# Reshaping a nanobody against a Spiroplasma ribonuclease P protein

How can a binder cover exposed hydrophobic side chains while accommodating the charged and polar groups among them? That was the problem posed by this site on the protein component of Spiroplasma ribonuclease P, where a helix, a loop and neighbouring strands formed a chemically mixed surface.

Target sequence: MKKKYIVKKNHEFQEIIGLRVFIKTDPYYIYFRKNNLNYPRFGISVGKKLGNAVLRNKVRRQIRSMITIDPNLNIQGYDYIIIVKKNYFKNSYFINKEVLLKNLKK

Starting nanobody: QVQLQESGGGLVQAGGSLRLSCAASAAISSFIFVGWYRQAPGKERAAAAAANSSGRTFAADSVKGRFTISRDNAKNTVYLQMNSLKPEDTAVYYCAATYDYYGPYDYWGQGTQVTVSS

All structures and outcomes were computed rather than measured, with each effect judged by comparing predicted interfaces. Numbering runs sequentially along each chain, not by an antibody scheme, and residues belong to the nanobody unless marked as the target's.

At the start, Phe33 in CDR1 and Arg56 and Phe58 in CDR2 met the target's helix and loop. CDR3 hydrogen-bonded to target Arg20 through its backbone and reached the strands with Tyr102 and Pro104.

## 1. Positions 33 and 98

With isoleucine in place of Phe33 and valine in place of Thr98, the candidate ranked lower than the starting design. Phe33 had rested against target Gly18 and Arg20, while Thr98 only grazed that arginine. No reliable binding mode emerged, perhaps for want of the flat ring, though the swaps were not separated.

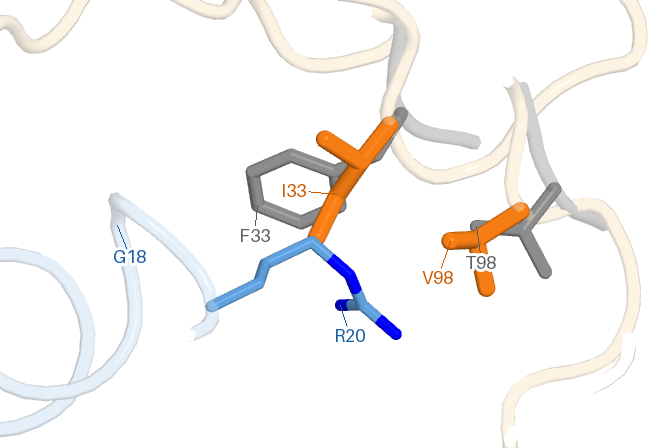
Isoleucine in place of Phe33 and valine in place of Thr98, overlaid on the earlier pose, with old side chains gray, new ones orange and target Gly18 and Arg20 blue. In every panel, a dashed line is a polar contact in that particular model; the description keeps to bonds found in a majority of the models.

## 2. Positions 102, 104 and 105

Serine in place of Tyr102, alanine in place of Pro104 and arginine in place of Tyr105 made predicted binding much weaker. The original residues had covered target Ile17, Ile83, Phe22, Tyr29 and Arg20. Removing so much ring surface may explain why the nanobody could not be placed confidently.

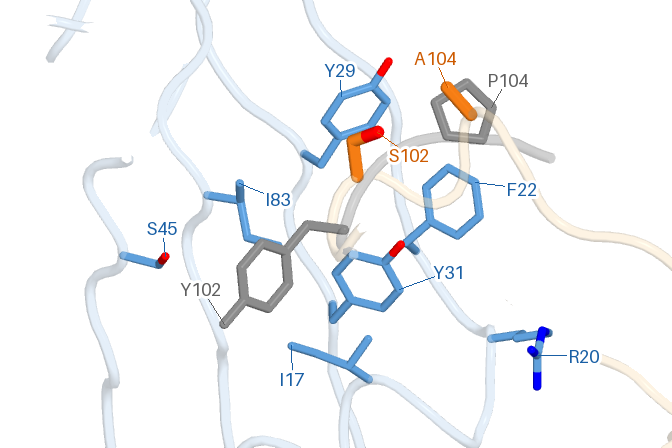
Serine in place of Tyr102 and alanine in place of Pro104, near target Ile17, Phe22, Tyr29 and Ile83.

## 3. Position 104

Lysine in place of Pro104 underperformed in silico. Proline had nestled against target Phe22 and Tyr29, whereas the lysine candidate had no dependable pose. A flexible, charged chain was probably a poor substitute for a compact ring that also stiffens the loop.

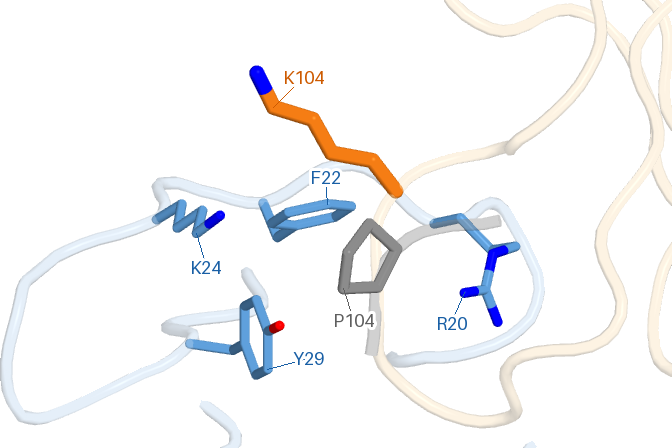
Lysine in place of Pro104, beside target Phe22, Lys24 and Tyr29.

## 4. Position 100

Glutamine in place of Asp100 was predicted to strengthen binding greatly, and this candidate became the working design. Position 100 kept its backbone hydrogen bond to target Arg20, and the changes appeared further along CDR3. Tyr102 now packed against target Tyr31 and moved its backbone bond from there to target Arg20, while the Gly103 backbone gained a bond to target Tyr31. Removing the charge may have helped indirectly, by letting the loop settle differently.

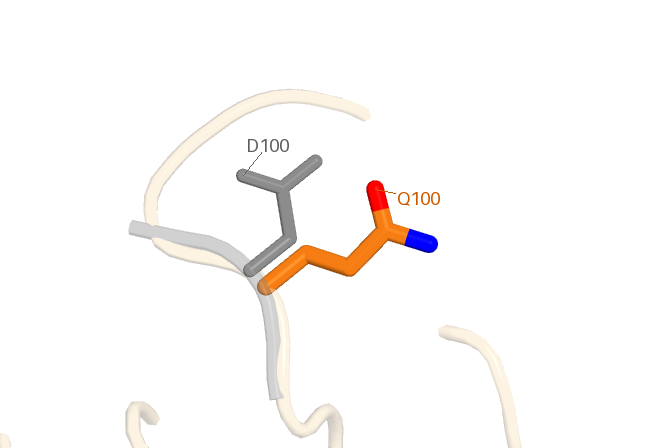
Glutamine in place of Asp100, with no target residue near enough to draw.

## 5. Position 56

With valine in place of Arg56, the modelled interface deteriorated. Arginine had lain against target His11 and Glu15, bonding to the histidine's backbone and forming a salt bridge with the glutamate. Valine, presumably too short, made no lasting contact. A hydrogen bond gained between Tyr37 and the backbone of target Leu19 did not compensate.

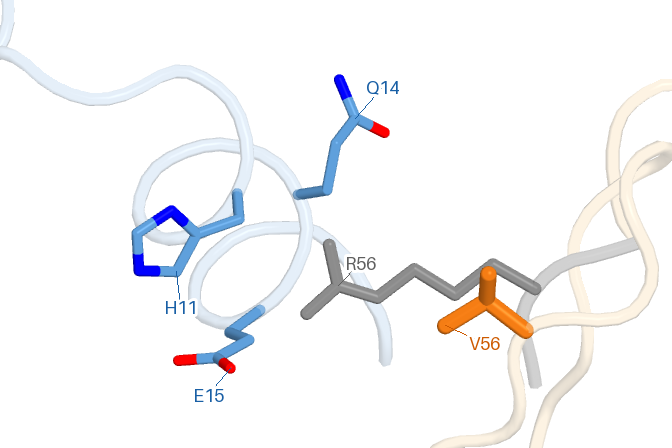
Valine in place of Arg56, opposite target His11, Gln14 and Glu15.

## 6. Positions 52 and 101

A candidate carrying phenylalanine in place of Asn52 and glycine in place of Tyr101 ranked far lower. Asn52 had brushed target Gln14, and the Tyr101 backbone had bonded to target Arg20. The pose became uncertain, which could reflect crowding in CDR2, a floppier CDR3 or both.

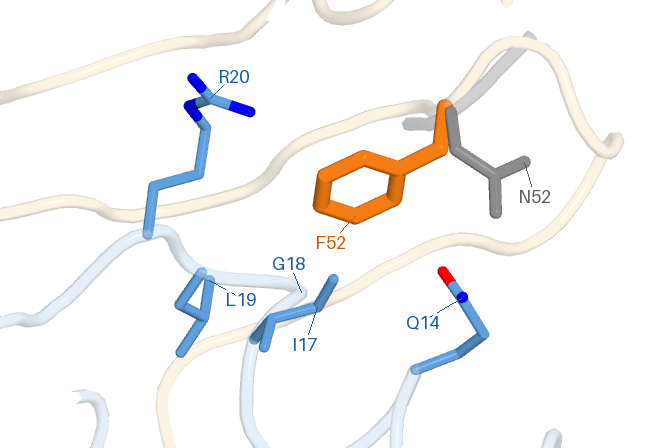
Phenylalanine in place of Asn52, overlaid on the earlier pose near target Gln14, Ile17 and Gly18.

## 7. Position 33

Glutamine in place of Phe33 was predicted to weaken binding sharply. The ring had covered target Gly18 and Arg20, and without it no convincing complex formed. Glycine leaves a flat patch on a helix, which probably suited an aromatic face better than a polar amide.

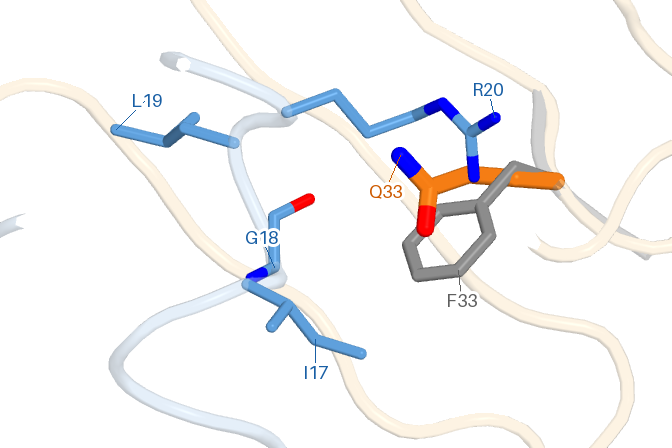
Glutamine in place of Phe33, overlaid on the earlier pose beside target Gly18 and Arg20.

## 8. Positions 56, 102 and 104

Together, lysine in place of Arg56, arginine in place of Tyr102 and glycine in place of Pro104 underperformed badly in silico. Lys56 only skimmed target Gln14, although Lys64 picked up a salt bridge to target Glu15. Arg102 and Gly104 made backbone bonds to target Arg20, but their predecessors' packing against target Ile17, Phe22, Tyr29, Tyr31 and Ile83 was gone. Polar contacts apparently could not replace that cover.

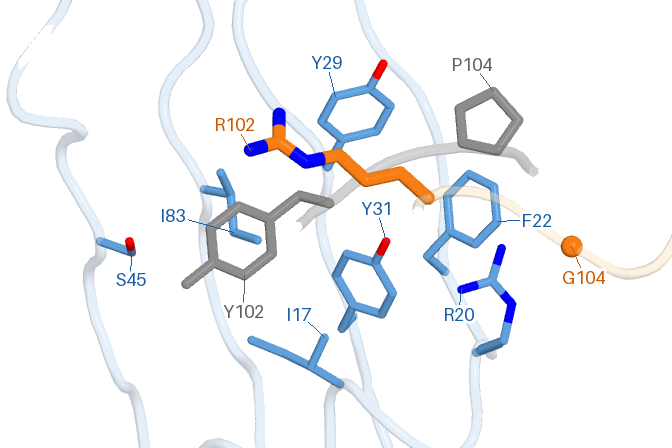
Arginine in place of Tyr102 and glycine in place of Pro104, among target Ile17, Phe22, Tyr29, Tyr31 and Ile83.

## 9. Positions 50, 56 and 58

With proline in place of Ala50, phenylalanine in place of Arg56 and leucine in place of Phe58, predicted binding was far weaker. The old residues had lined the target from His11 to Leu19, and the new ones gave no trustworthy pose. Lost helix contacts or backbone strain from proline could have been responsible.

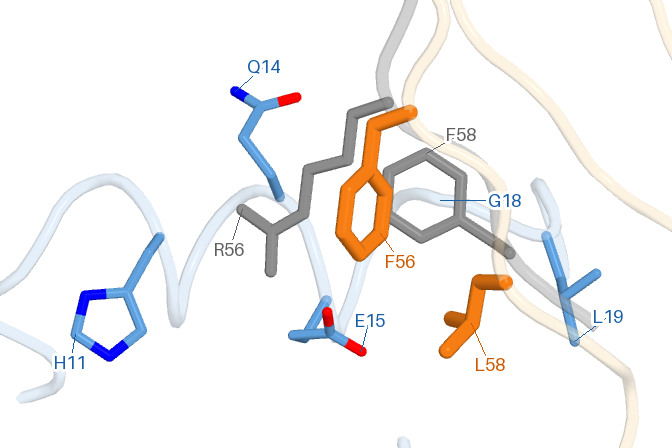
Leucine in place of Phe58 and phenylalanine in place of Arg56, overlaid on the earlier pose near target His11, Glu15 and Leu19.

## 10. Position 103

Alanine in place of Gly103 caused the modelled interface to deteriorate severely. Its backbone still bonded to target Arg20 but no longer to target Tyr31, which also lost its packing with Tyr102. New contacts with target Asn10 and Gln14 did not make up the difference. Even an added methyl group seemed enough to shift this closely fitted loop.

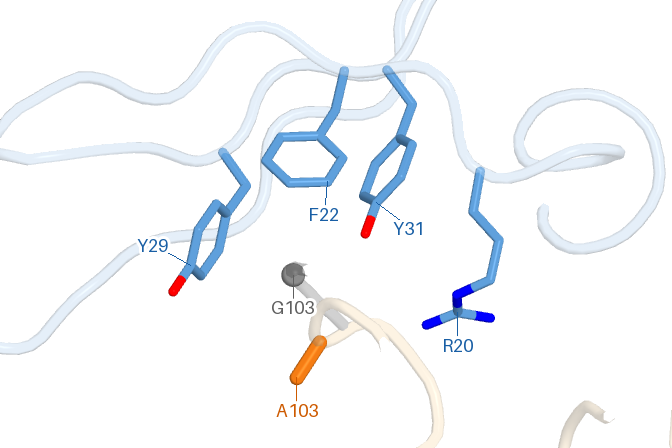
Alanine in place of Gly103, with target Arg20, Phe22, Tyr29 and Tyr31.

## 11. Positions 52, 53 and 98

Aspartate in place of Asn52, asparagine in place of Ser53 and serine in place of Thr98 outperformed the working design in silico, and all were kept. Before and after, these positions touched the target lightly at most. Elsewhere, Tyr101 gained a hydrogen bond to target Gln14 and packing against target Ile17, while Arg56 lost its bond to target His11 and its salt bridge with target Glu15. The benefit seemed indirect and could not be assigned to any one swap.

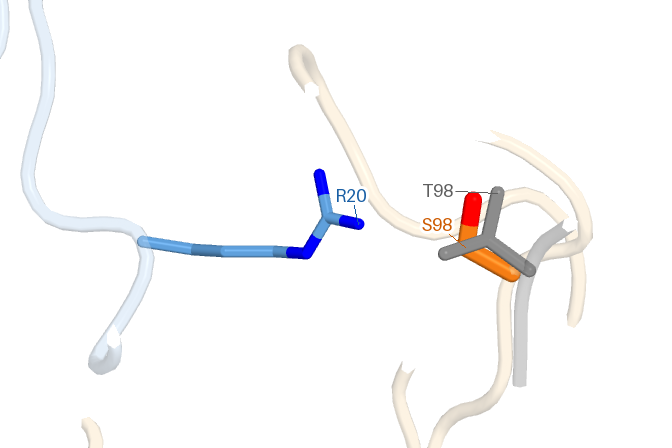
Serine in place of Thr98, near target Arg20.

## 12. Positions 58 and 103

Pairing isoleucine in place of Phe58 with valine in place of Gly103 gave a candidate that ranked much lower. Phe58 had spanned target Gln14, Glu15, Gly18 and Leu19, and Gly103 had bonded to target Arg20 and Tyr31. No reliable pose remained. Given the alanine result, valine plausibly crowded CDR3, though losing the ring may also have mattered.

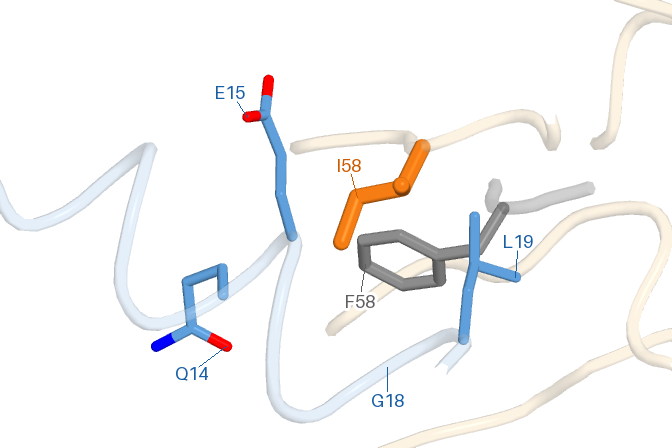
Isoleucine in place of Phe58, facing target Gln14, Glu15, Gly18 and Leu19.

## 13. Positions 33, 52 and 98

Arginine in place of Phe33, threonine in place of Asp52 and valine in place of Ser98 were predicted to weaken binding greatly. Of the old residues, only Phe33 had made substantial contact, with target Gly18 and Arg20. The new arrangement was uncertain, so repulsion between Arg33 and target Arg20 remained just one possible cause.

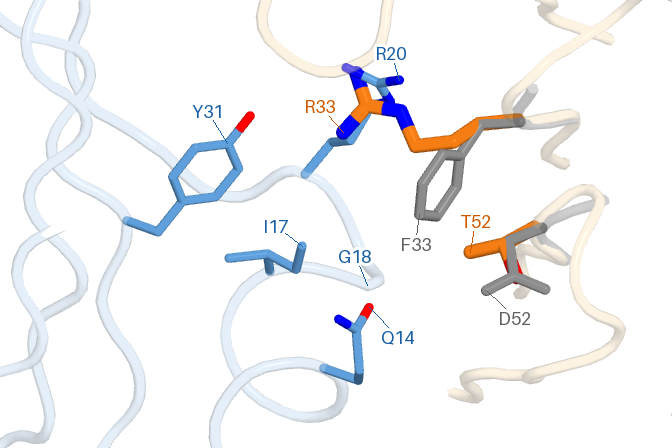
Arginine in place of Phe33 and threonine in place of Asp52, overlaid on the earlier pose near target Gln14, Gly18 and Arg20.

## 14. Position 105

Tryptophan in place of Tyr105 left predicted binding essentially unchanged, and tyrosine stayed. Either ring lay against target Arg20, suggesting that tyrosine already supplied the useful aromatic surface.

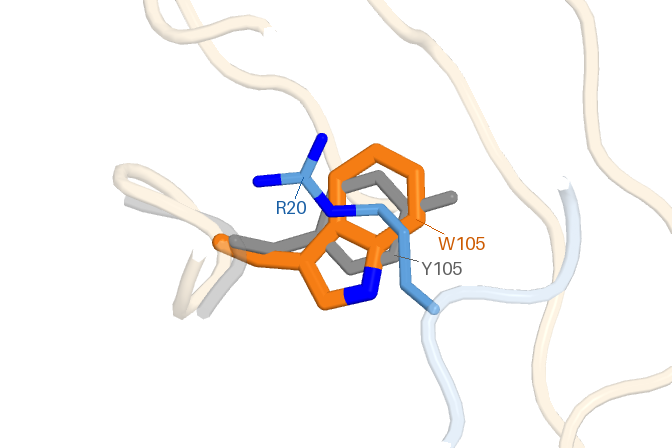
Tryptophan in place of Tyr105, beside target Arg20.

## 15. Positions 32 and 98

With lysine in place of Ile32 and alanine in place of Ser98, the modelled interface improved, and both swaps entered the working design. Neither residue at position 32 engaged the target steadily, and position 98 still only grazed target Arg20. The contacts did not explain the gain.

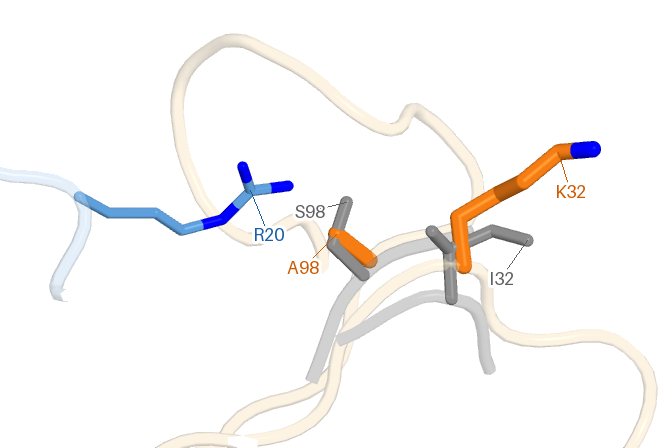
Alanine in place of Ser98 and lysine in place of Ile32, with target Arg20.

## 16. Position 58

Leucine in place of Phe58 underperformed by a wide margin in silico. It retained contact with target Glu15, Gly18 and Leu19 but missed target Gln14. Although Tyr37, Ala50 and Tyr102 gained contacts, the helix apparently favored a broad ring over a smaller, branched hydrophobic group.

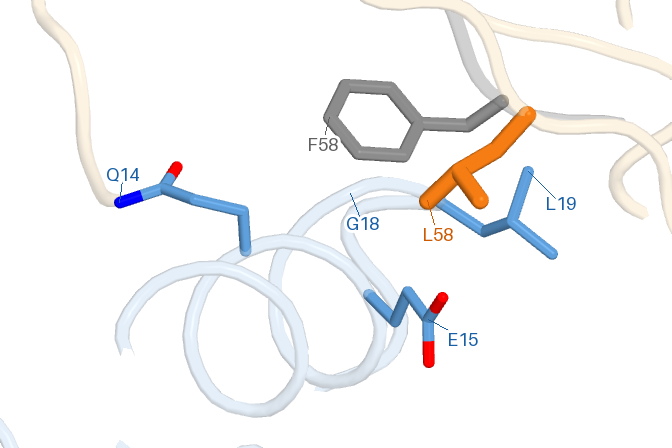
Leucine in place of Phe58, with target Gln14, Glu15, Gly18 and Leu19.

## 17. Positions 101 and 103

The candidate with leucine in place of Tyr101 and serine in place of Gly103 ranked far lower. Its pose could not be established. Leucine had no hydroxyl to reproduce the tyrosine's bond to target Gln14, and serine may have disturbed the backbone bonds to target Arg20 and Tyr31.

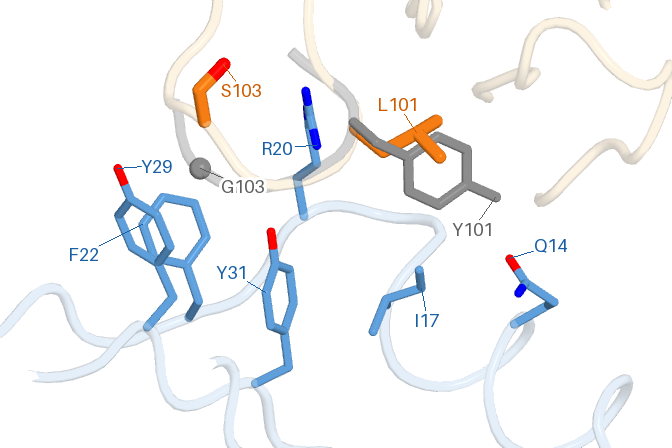
Leucine in place of Tyr101 and serine in place of Gly103, overlaid on the earlier pose near target Gln14, Arg20 and Tyr31.

## 18. Positions 101 and 105

With arginine in place of both Tyr101 and Tyr105, predicted binding was much weaker. Arg101 kept the backbone bond to target Arg20 but lost the contacts with target Gln14 and Ile17. Arg105 still lay against target Arg20 and added a bond to its backbone, while Phe33 slipped off target Gly18. Lost packing and extra positive charge near a basic target may both have contributed.

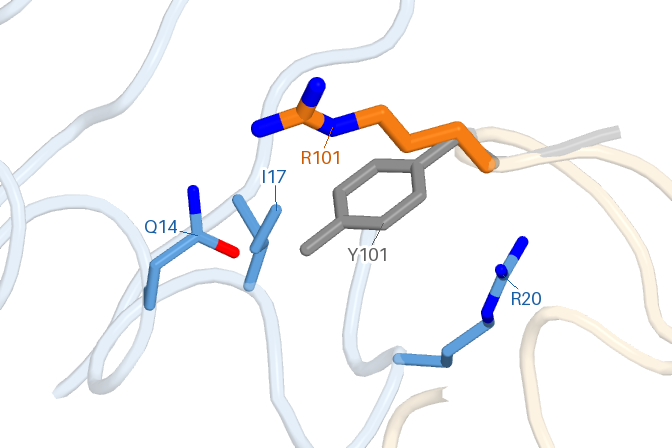
Arginine in place of Tyr101, near target Gln14, Ile17 and Arg20.

## What this target wanted from a binder

Candidate 15 was the best overall and ranked far higher than the start. It carried Lys32, Asp52, Asn53, Ala98 and Gln100.

Final sequence: QVQLQESGGGLVQAGGSLRLSCAASAAISSFKFVGWYRQAPGKERAAAAAADNSGRTFAADSVKGRFTISRDNAKNTVYLQMNSLKPEDTAVYYCAAAYQYYGPYDYWGQGTQVTVSS

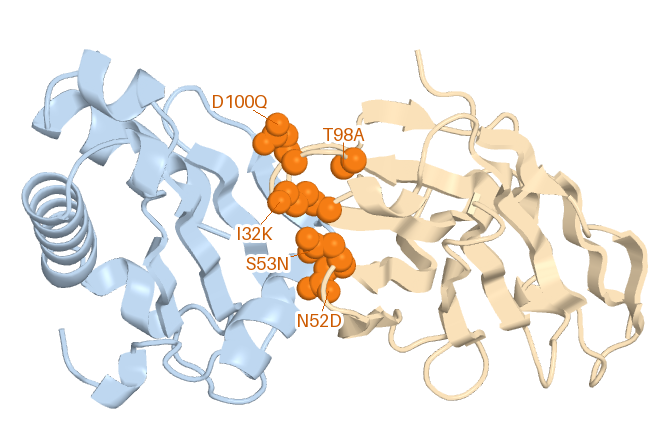
The whole final complex, with the target pale blue, the nanobody pale orange and side chains that differ from the start as orange spheres.

The predictions favored phenylalanine at positions 33 and 58, flanking target Gly18, and long-reaching arginine over valine at 56. In CDR3 they favored Tyr101 against the target helix, Tyr102 and Pro104 over its hydrophobic and aromatic patch, and glycine at 103 for backbone bonding to target Arg20 and Tyr31. Tyrosine or tryptophan served at 105. Support for Tyr101 and Tyr102 came only from contacts and combined swaps.

Predicted gains came from side chains with little direct contact, most clearly neutral glutamine at 100. Smaller residues at 98 accompanied gains but were never tested alone. The modelling argued against removing the central rings, putting charged groups in their place or adding a side chain at 103.